# Designing a minibinder for a bacterial von Hippel-Lindau protein

A tryptophan lies on a strand of this binding site, its broad ring accompanied by tyrosines, a phenylalanine and a scattering of charged side chains. The target is a protein from Actinoplanes xinjiangensis annotated as von Hippel-Lindau disease tumor suppressor protein, possibly just one domain of it. The design is an 85-residue minibinder.

Target sequence: MVTVLSAQREKDLRSIETDKRTEIDFVNHRDESVVIYWLDYQGARERYLVLDSGDARQQPTFVGHPWVITTMGGHSLAVVLPADRPAQATIT

Starting design: GRGLLYAPLPSKKGSPEKLAKIAVEIIREFHERTGARRFALRLRMKDGSYKEGEVVLSEGMREEIRRFLEENPDQLHAHVQALPQ

Co-folded model of the target and the binder:
Amino acid sequence: MVTVLSAQREKDLRSIETDKRTEIDFVNHRDESVVIYWLDYQGARERYLVLDSGDARQQPTFVGHPWVITTMGGHSLAVVLPADRPAQATIT
Amino acid sequence: GRGLLYAPLPSKKGSPEKLAKIAVEIIREFHERTGARRFALRLRMKDGSYKEGEVVLSEGMREEIRRFLEENPDQLHAHVQALPQ
């Protein structure tokens, strides 16, 4: 099960060194598109995709790599942390 | 979803050999999921730009990836992206 955190947690998070591969299945249940960013090893955003309403994306990642979800206008919605096994993150 | 499959690699703290092995694992998974045979290895550079090398699914791709990573030791991080056919 992925961990969903408050968007305010972004400032305290960054990807860590790890060998453990995992996956997030992002599922967008909002009625608008969202933007999904990877937080790099310095905590900076790296834009990965725009996920349209009702769409899903299986996103390969590593345990300990945070992901930030925003609206198209840049409003931060959440931070998502991968589980230790592939798991779904539903964006509401 | 939109867009092609795209994944980060681990930090370059490991050797180019280790990173290339992991990149190959990701490439094989992308191929199995989508049928893609062409891939980009993208490096985020310190100036904010990307440096990109194309990799075609082949027995030699691990060595090609290893060499590309070794030639660019100053990158901040690397990514694998599936390309259209």

All structures and outcomes here are computed, not measured, and reflect how a predictive model rates each mutant's interface.

At the start, the binder's Pro8, His77 and His79 rest against that tryptophan, the target's Trp38. The binder's first strand runs past the target's Tyr48 and Pro60, while its first helix pairs charges with the target's Arg21 and Glu23. Every mutation is in the binder, and each mutant is built on and compared with the current lead, initially the starting design.

1. What happens with lysine in place of Arg44, a second-strand residue that forms a salt bridge with the target's Glu46? The mutant ranks about the same, and the current lead stays. Lysine makes the same bridge, which suggests that either positive side chain serves here.

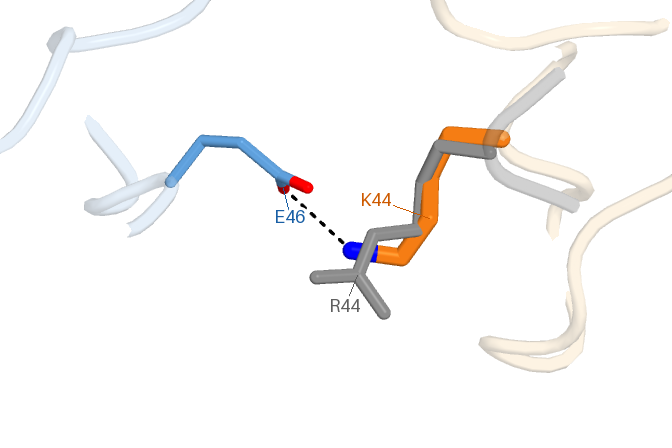
Lysine in place of Arg44 beside the target's Glu46, with the old side chain gray, the new one orange and the target blue. Only one of the repeated predictions is pictured each time, with dashes for its possible hydrogen bonds; the text goes by what most predictions agree on, which may be fewer bonds.

2. How does the binder fare with valine in place of Pro8, histidine in place of Ser11 and lysine in place of His77? Pro8 lies against the target's Trp38 and Tyr48, and Ser11, in a loop, hydrogen bonds to its Glu17 and Tyr41. His77, on the fourth strand, nestles among the target's Trp38, Tyr41 and Glu46 and hydrogen bonds to its Asp40. This mutant is expected to be a far weaker binder and is dropped. It has no reliably modelled placement. Losing two rings beside the tryptophan may be responsible, but the mutations cannot be judged separately.

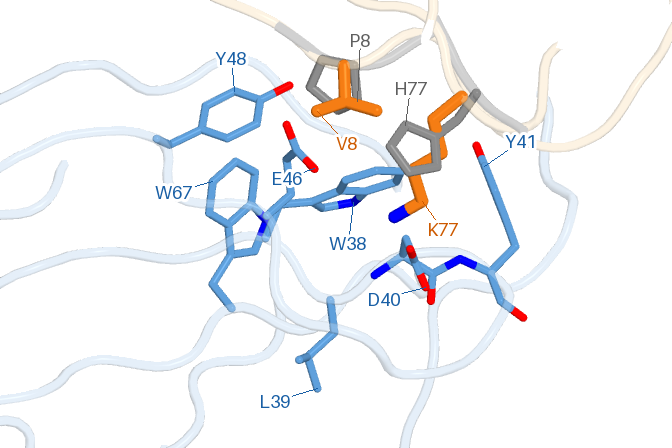
Lysine in place of His77 and valine in place of Pro8, laid onto the earlier design's pose near the target's Trp38, Asp40, Tyr41 and Tyr48.

3. What does glutamate in place of Arg33 do, where the first helix forms a salt bridge with the target's Glu23? It is predicted to weaken binding, so arginine stays. The mutant's position on the target is uncertain, but the likely cause is that two acids repel where opposite charges once attracted.

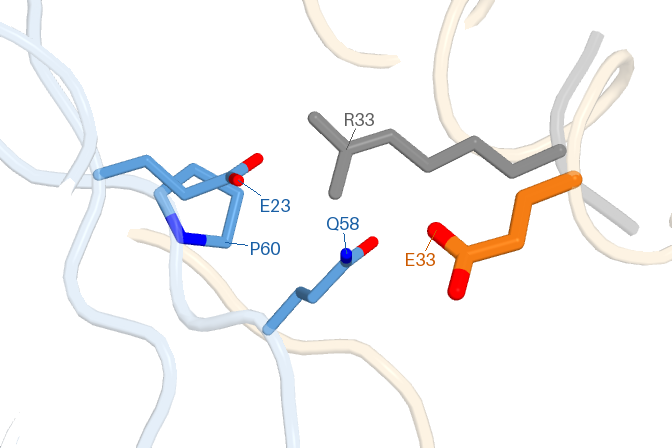
Glutamate in place of Arg33, with the target's Glu23, Gln58 and Pro60.

4. The binder's Pro10 sits in a loop against the target's Phe62, so what follows from lysine in its place? The mutant ranks worse and is set aside. Lysine finds no lasting partner, the binder's Ser11 lets go of the target's Tyr41, and the binder's His77 loses its hydrogen bond to the target's Asp40. Proline probably both covers the aromatic ring and holds the loop in shape.

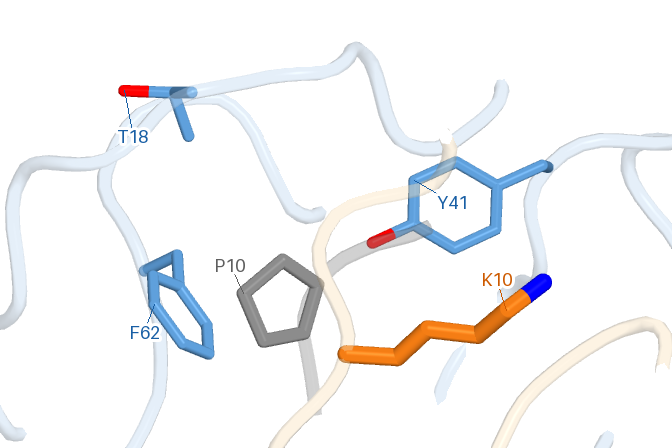
Lysine in place of Pro10, with the target's Thr18, Tyr41 and Phe62.

5. What about glycine in place of Glu25 together with glutamine in place of Glu29? Both are on the first helix, where Glu25 grazes the target's Arg21 and Glu29 forms a salt bridge with it. Weaker binding is predicted, and neither mutation is kept. No dependable complex emerges. Glutamine lacks the charge for the bridge and glycine tends to loosen helices, so either could contribute.

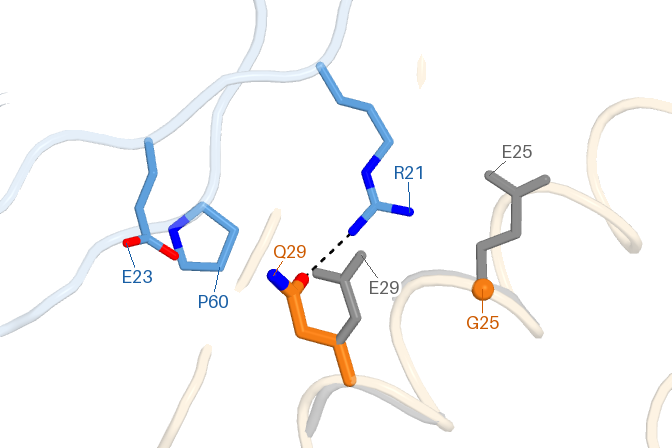
Glutamine in place of Glu29 and glycine in place of Glu25, near the target's Arg21, Glu23 and Pro60.

6. How does alanine in place of Ser11 compare, given that this loop serine hydrogen bonds to the target's Glu17 and leans on its Tyr41? Predicted binding is essentially unchanged, and the current lead keeps serine. Alanine gives up the bond to Glu17 but preserves the packing and backbone hydrogen bond with Tyr41, so the hydroxyl appears dispensable.

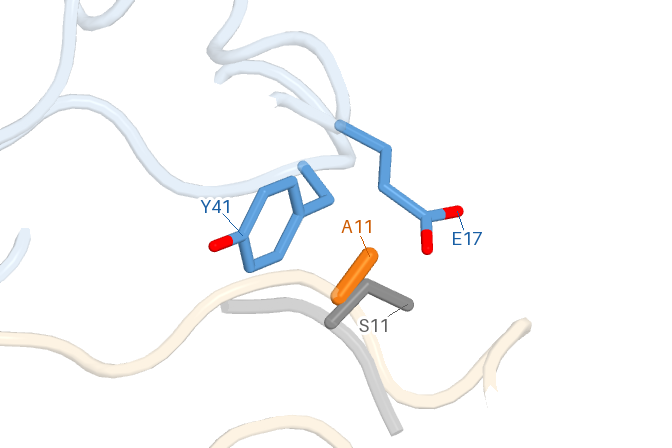
Alanine in place of Ser11, with the target's Glu17 and Tyr41.

7. What comes of glutamate in place of Ala7 and alanine in place of Pro10? Ala7, on the first strand, touches the target's Pro60, while Pro10 meets its Phe62. The pair ranks far worse and is discarded. With no trustworthy structure, the explanation is tentative: a charge arrives at a nonpolar contact, and the loop loses a proline whose replacement has already proved costly.

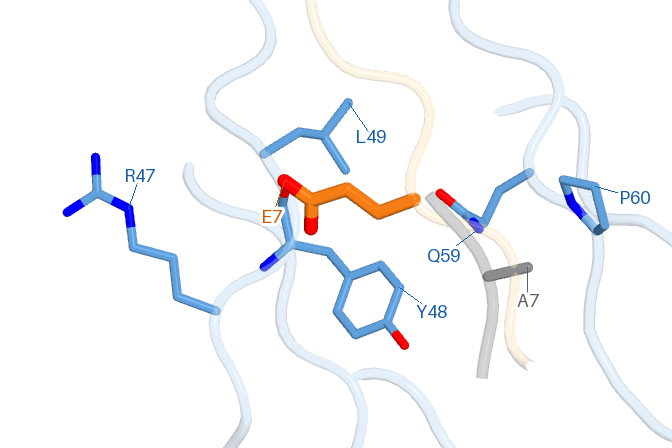
Glutamate in place of Ala7, near the target's Tyr48, Gln59 and Pro60.

8. Does anything change with tyrosine in place of Glu29 and isoleucine in place of Tyr50? Glu29 pairs with the target's Arg21, and Tyr50 reaches from the third strand to hydrogen bond with its Glu46. The result is expected to be a weaker binder, so the current lead stands. Its contacts are unresolved, though tyrosine cannot supply the salt bridge and isoleucine's side chain cannot hydrogen bond. Either loss might matter.

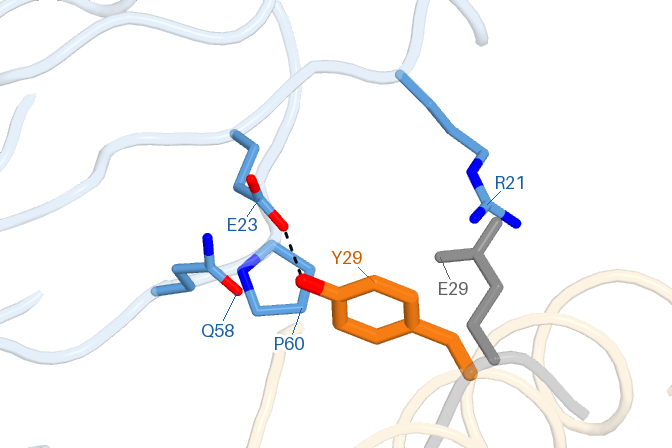
Tyrosine in place of Glu29, near the target's Arg21 and Glu23.

9. Near the binder's N terminus, Arg2 and Leu4 only brush the target's Arg57. What is the effect of lysine in place of Arg2 and proline in place of Leu4? Together they are predicted to strengthen binding, and this mutant becomes the current lead. Lys2 makes a backbone hydrogen bond to the target's Arg57, while Pro4 still only skims it. Proline may steady the flexible tail, although neither mutation is tested alone.

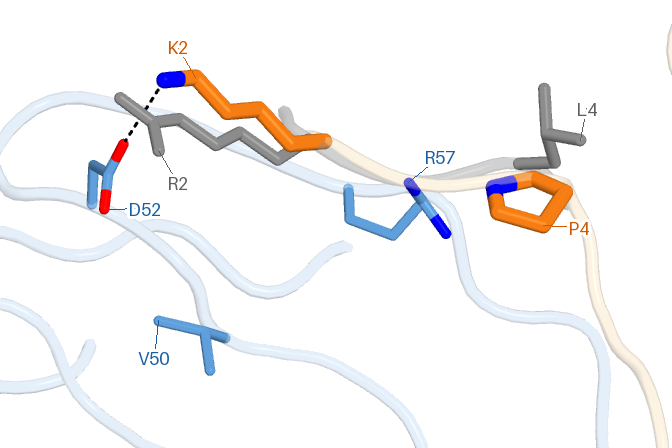
Lysine in place of Arg2 and proline in place of Leu4, with the target's Val50, Asp52 and Arg57.

10. What if those same neighbors of the target's Arg57 change again, with glutamine in place of Lys2 and glutamate in place of Pro4? The mutant ranks worse, so lysine and proline remain. Gln2 holds no stable contact, Glu4 hardly reaches Arg57, and the binder's Gly1 loses its backbone hydrogen bond with the target's Ala56. A looser, more negative tail may be a poor match for a patch containing the target's Asp52 and Asp55.

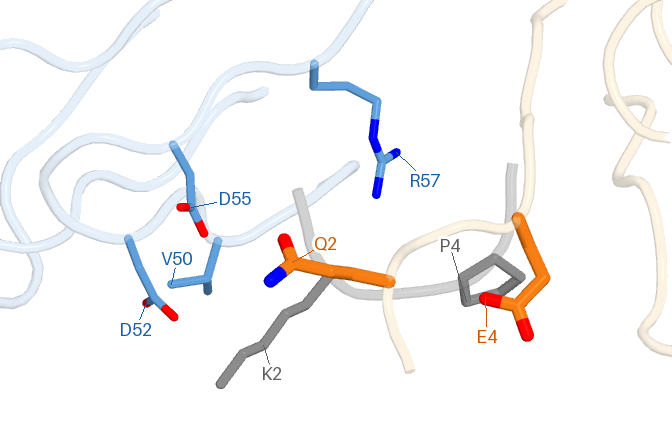
Glutamine in place of Lys2 and glutamate in place of Pro4, near the target's Asp52, Asp55 and Arg57.

11. How do alanine in place of Leu5, lysine in place of Glu29 and arginine in place of Tyr50 work together? Leu5, in the tail, lightly touches the target's Arg57, while the other two engage its Arg21 and Glu46, respectively. They are predicted to weaken binding greatly and are not carried forward. The binder cannot be placed with confidence. Repulsion between the new lysine and the target's Arg21 is plausible, since every mutant lacking Glu29 has ranked worse, though always with other mutations present.

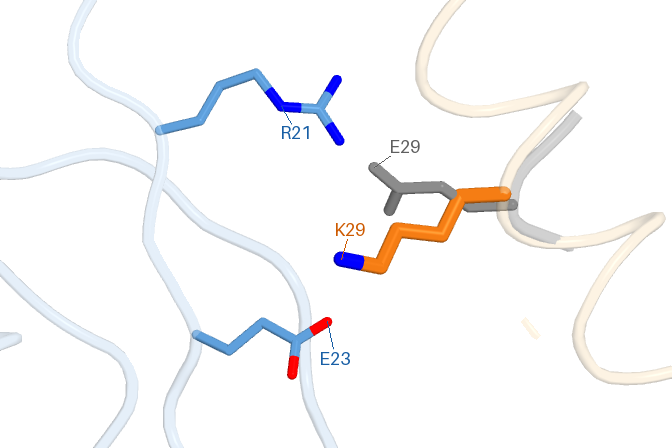
Lysine in place of Glu29, with the target's Arg21 and Glu23.

12. Where do asparagine in place of Tyr6, valine in place of Ile26 and histidine in place of Phe30 leave the design? Tyr6, on the first strand, lies against the target's Tyr48 and makes a backbone hydrogen bond to its Gln59. On the helix, Ile26 grazes the target's Arg21 and Phe30 covers its Pro60. This combination ranks worse and is dropped. Asn6 and Val26 keep their predecessors' contacts, but His30 disengages. The binder's Leu5 now meets the target's Pro60, while hydrogen bonds to the target's Ala56, Arg57 and Asp40 disappear. Losing phenylalanine's nonpolar contact may shift the binder, but that mutation is not isolated.

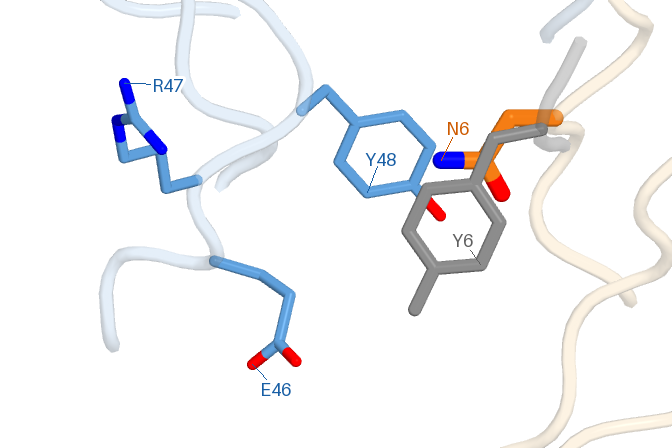
Asparagine in place of Tyr6, with the target's Glu46, Arg47 and Tyr48.

13. What does arginine in place of Tyr6 do on its own, at that same contact with the target's Tyr48 and Gln59? The mutant is expected to be a far stronger binder and takes over as the current lead. Arg6 preserves both interactions, adding a salt bridge with the target's Glu46 and a hydrogen bond to the backbone of its Arg47. The long side chain seems to replace tyrosine's packing while delivering a charge to the acid. That apparently outweighs the loss of backbone hydrogen bonds from the binder's Gly1 and Lys2, and of packing between its His79 and the target's Glu46.

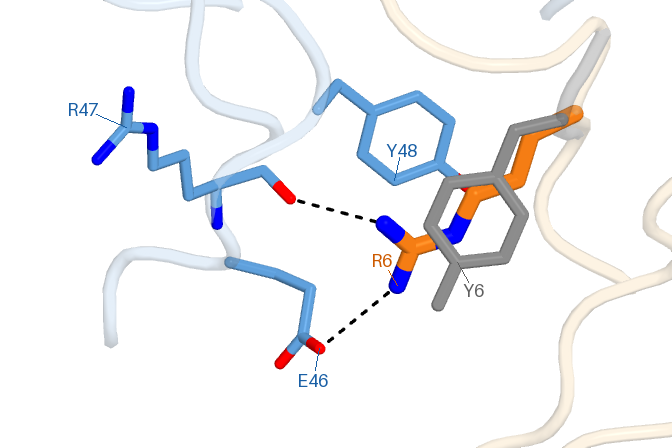
Arginine in place of Tyr6, with the target's Glu46, Arg47 and Tyr48.

14. What results from arginine in place of Gly14, arginine in place of Gly53 and glutamate in place of Leu76? Gly14, in a loop, and Gly53, on the third strand, have no consistent target partner, and Leu76, on the fourth, just brushes the target's Tyr41. The mutant ranks better, and all three mutations enter the current lead. Arg14 lies against the target's Glu17 and forms salt bridges with it and Asp19. Arg53 stays unengaged, and Glu76 only skims the target's Gln42. Elsewhere, the binder's Lys2 pairs with the target's Asp52, and the binder's His79 returns to the target's Glu46. Arg14 looks the likeliest contributor, though the gain belongs to the set.

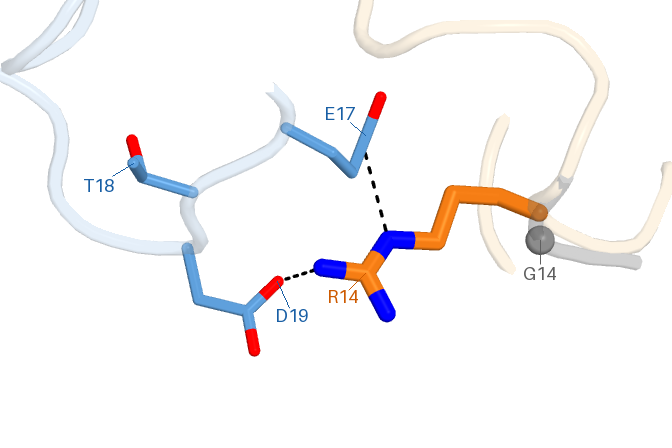
Arginine in place of Gly14, with the target's Glu17, Thr18 and Asp19.

15. How does phenylalanine in place of Pro8 fare, where the first strand meets the target's Trp38 and Tyr48? Much weaker binding is predicted, and proline stays. No convincing arrangement of the complex is found. The space probably suits a compact ring, and phenylalanine may crowd it while also freeing the backbone. The earlier mutant containing valine here is consistent with a preference for proline.

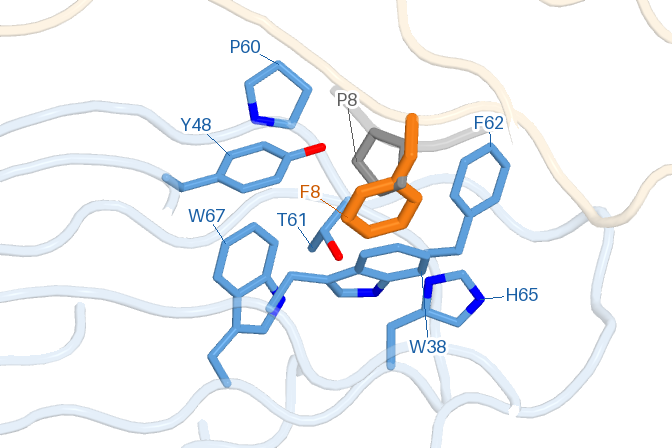
Phenylalanine in place of Pro8, among the target's Trp38, Tyr48, Pro60, Phe62 and Trp67.

16. What happens with phenylalanine in place of Arg6, arginine in place of Ile22 and valine in place of His79? Arg6 engages the target's Glu46, Arg47, Tyr48 and Gln59, and Ile22, on the first helix, grazes its Phe62. His79, on the fourth strand, rests on the target's Trp38, Glu46 and Tyr48, hydrogen bonding to the tyrosine. This mutant ranks far worse and is not kept. Its contacts are too uncertain to read, but losing polar interactions around the target's Glu46 and Tyr48 is a reasonable explanation.

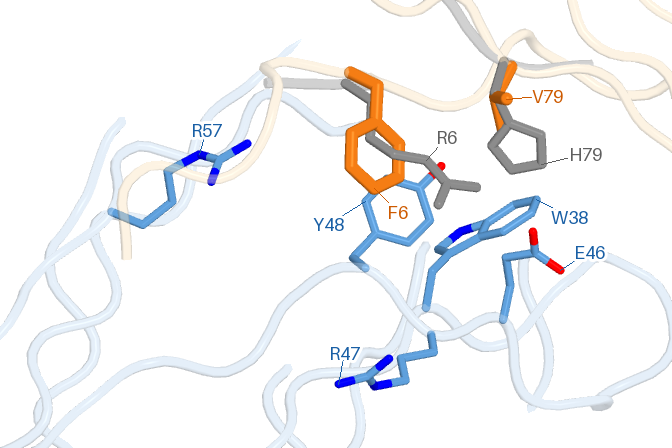
Phenylalanine in place of Arg6 and valine in place of His79, near the target's Trp38, Glu46 and Tyr48.

The best design overall is mutant 14, which has a confidently modelled interface and is expected to be a far stronger binder than the start. It carries lysine in place of Arg2, proline in place of Leu4, glutamate in place of Leu76, and arginine in place of each of Tyr6, Gly14 and Gly53.

Final design: GKGPLRAPLPSKKRSPEKLAKIAVEIIREFHERTGARRFALRLRMKDGSYKEREVVLSEGMREEIRRFLEENPDQEHAHVQALPQ

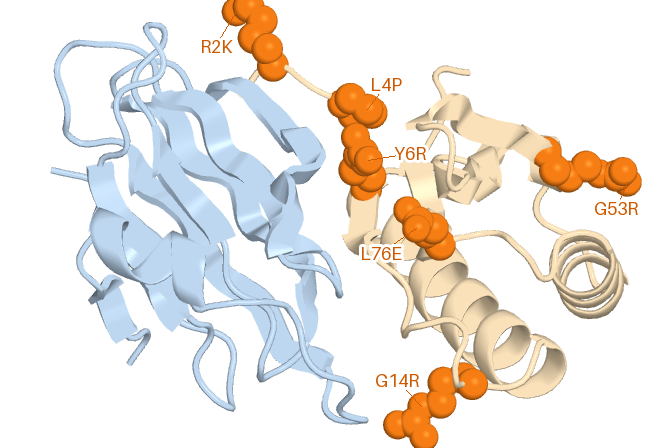
The whole final complex, with the target pale blue, the binder pale orange and the side chains that differ from the start as orange spheres.

For this target, the predictions favor a close-fitting center surrounded by matched charges. The binder's Pro8 suits the target's Trp38 and Tyr48, and the binder's Pro10 suits the target's Phe62, each supported by a single mutation. Combined mutations suggest, less firmly, keeping the binder's His77 and His79 against the tryptophan, and its nonpolar Ala7 and Phe30 against the target's Pro60.

Among the charges, the clearest predicted gain is arginine at binder position 6, reaching the target's Glu46. The predictions also favor arginine at 33 for the target's Glu23 and, more tentatively, arginine at 14 for its Glu17 and Asp19, glutamate at 29 for its Arg21, and a binder tail with Lys2 and Pro4. Binder position 44 accepts lysine or arginine, and 11 accepts alanine or serine. The changes they disfavor are a bulky ring at 8, loss of the proline at 10, like charges facing each other and, probably, polar side chains against the target's Pro60.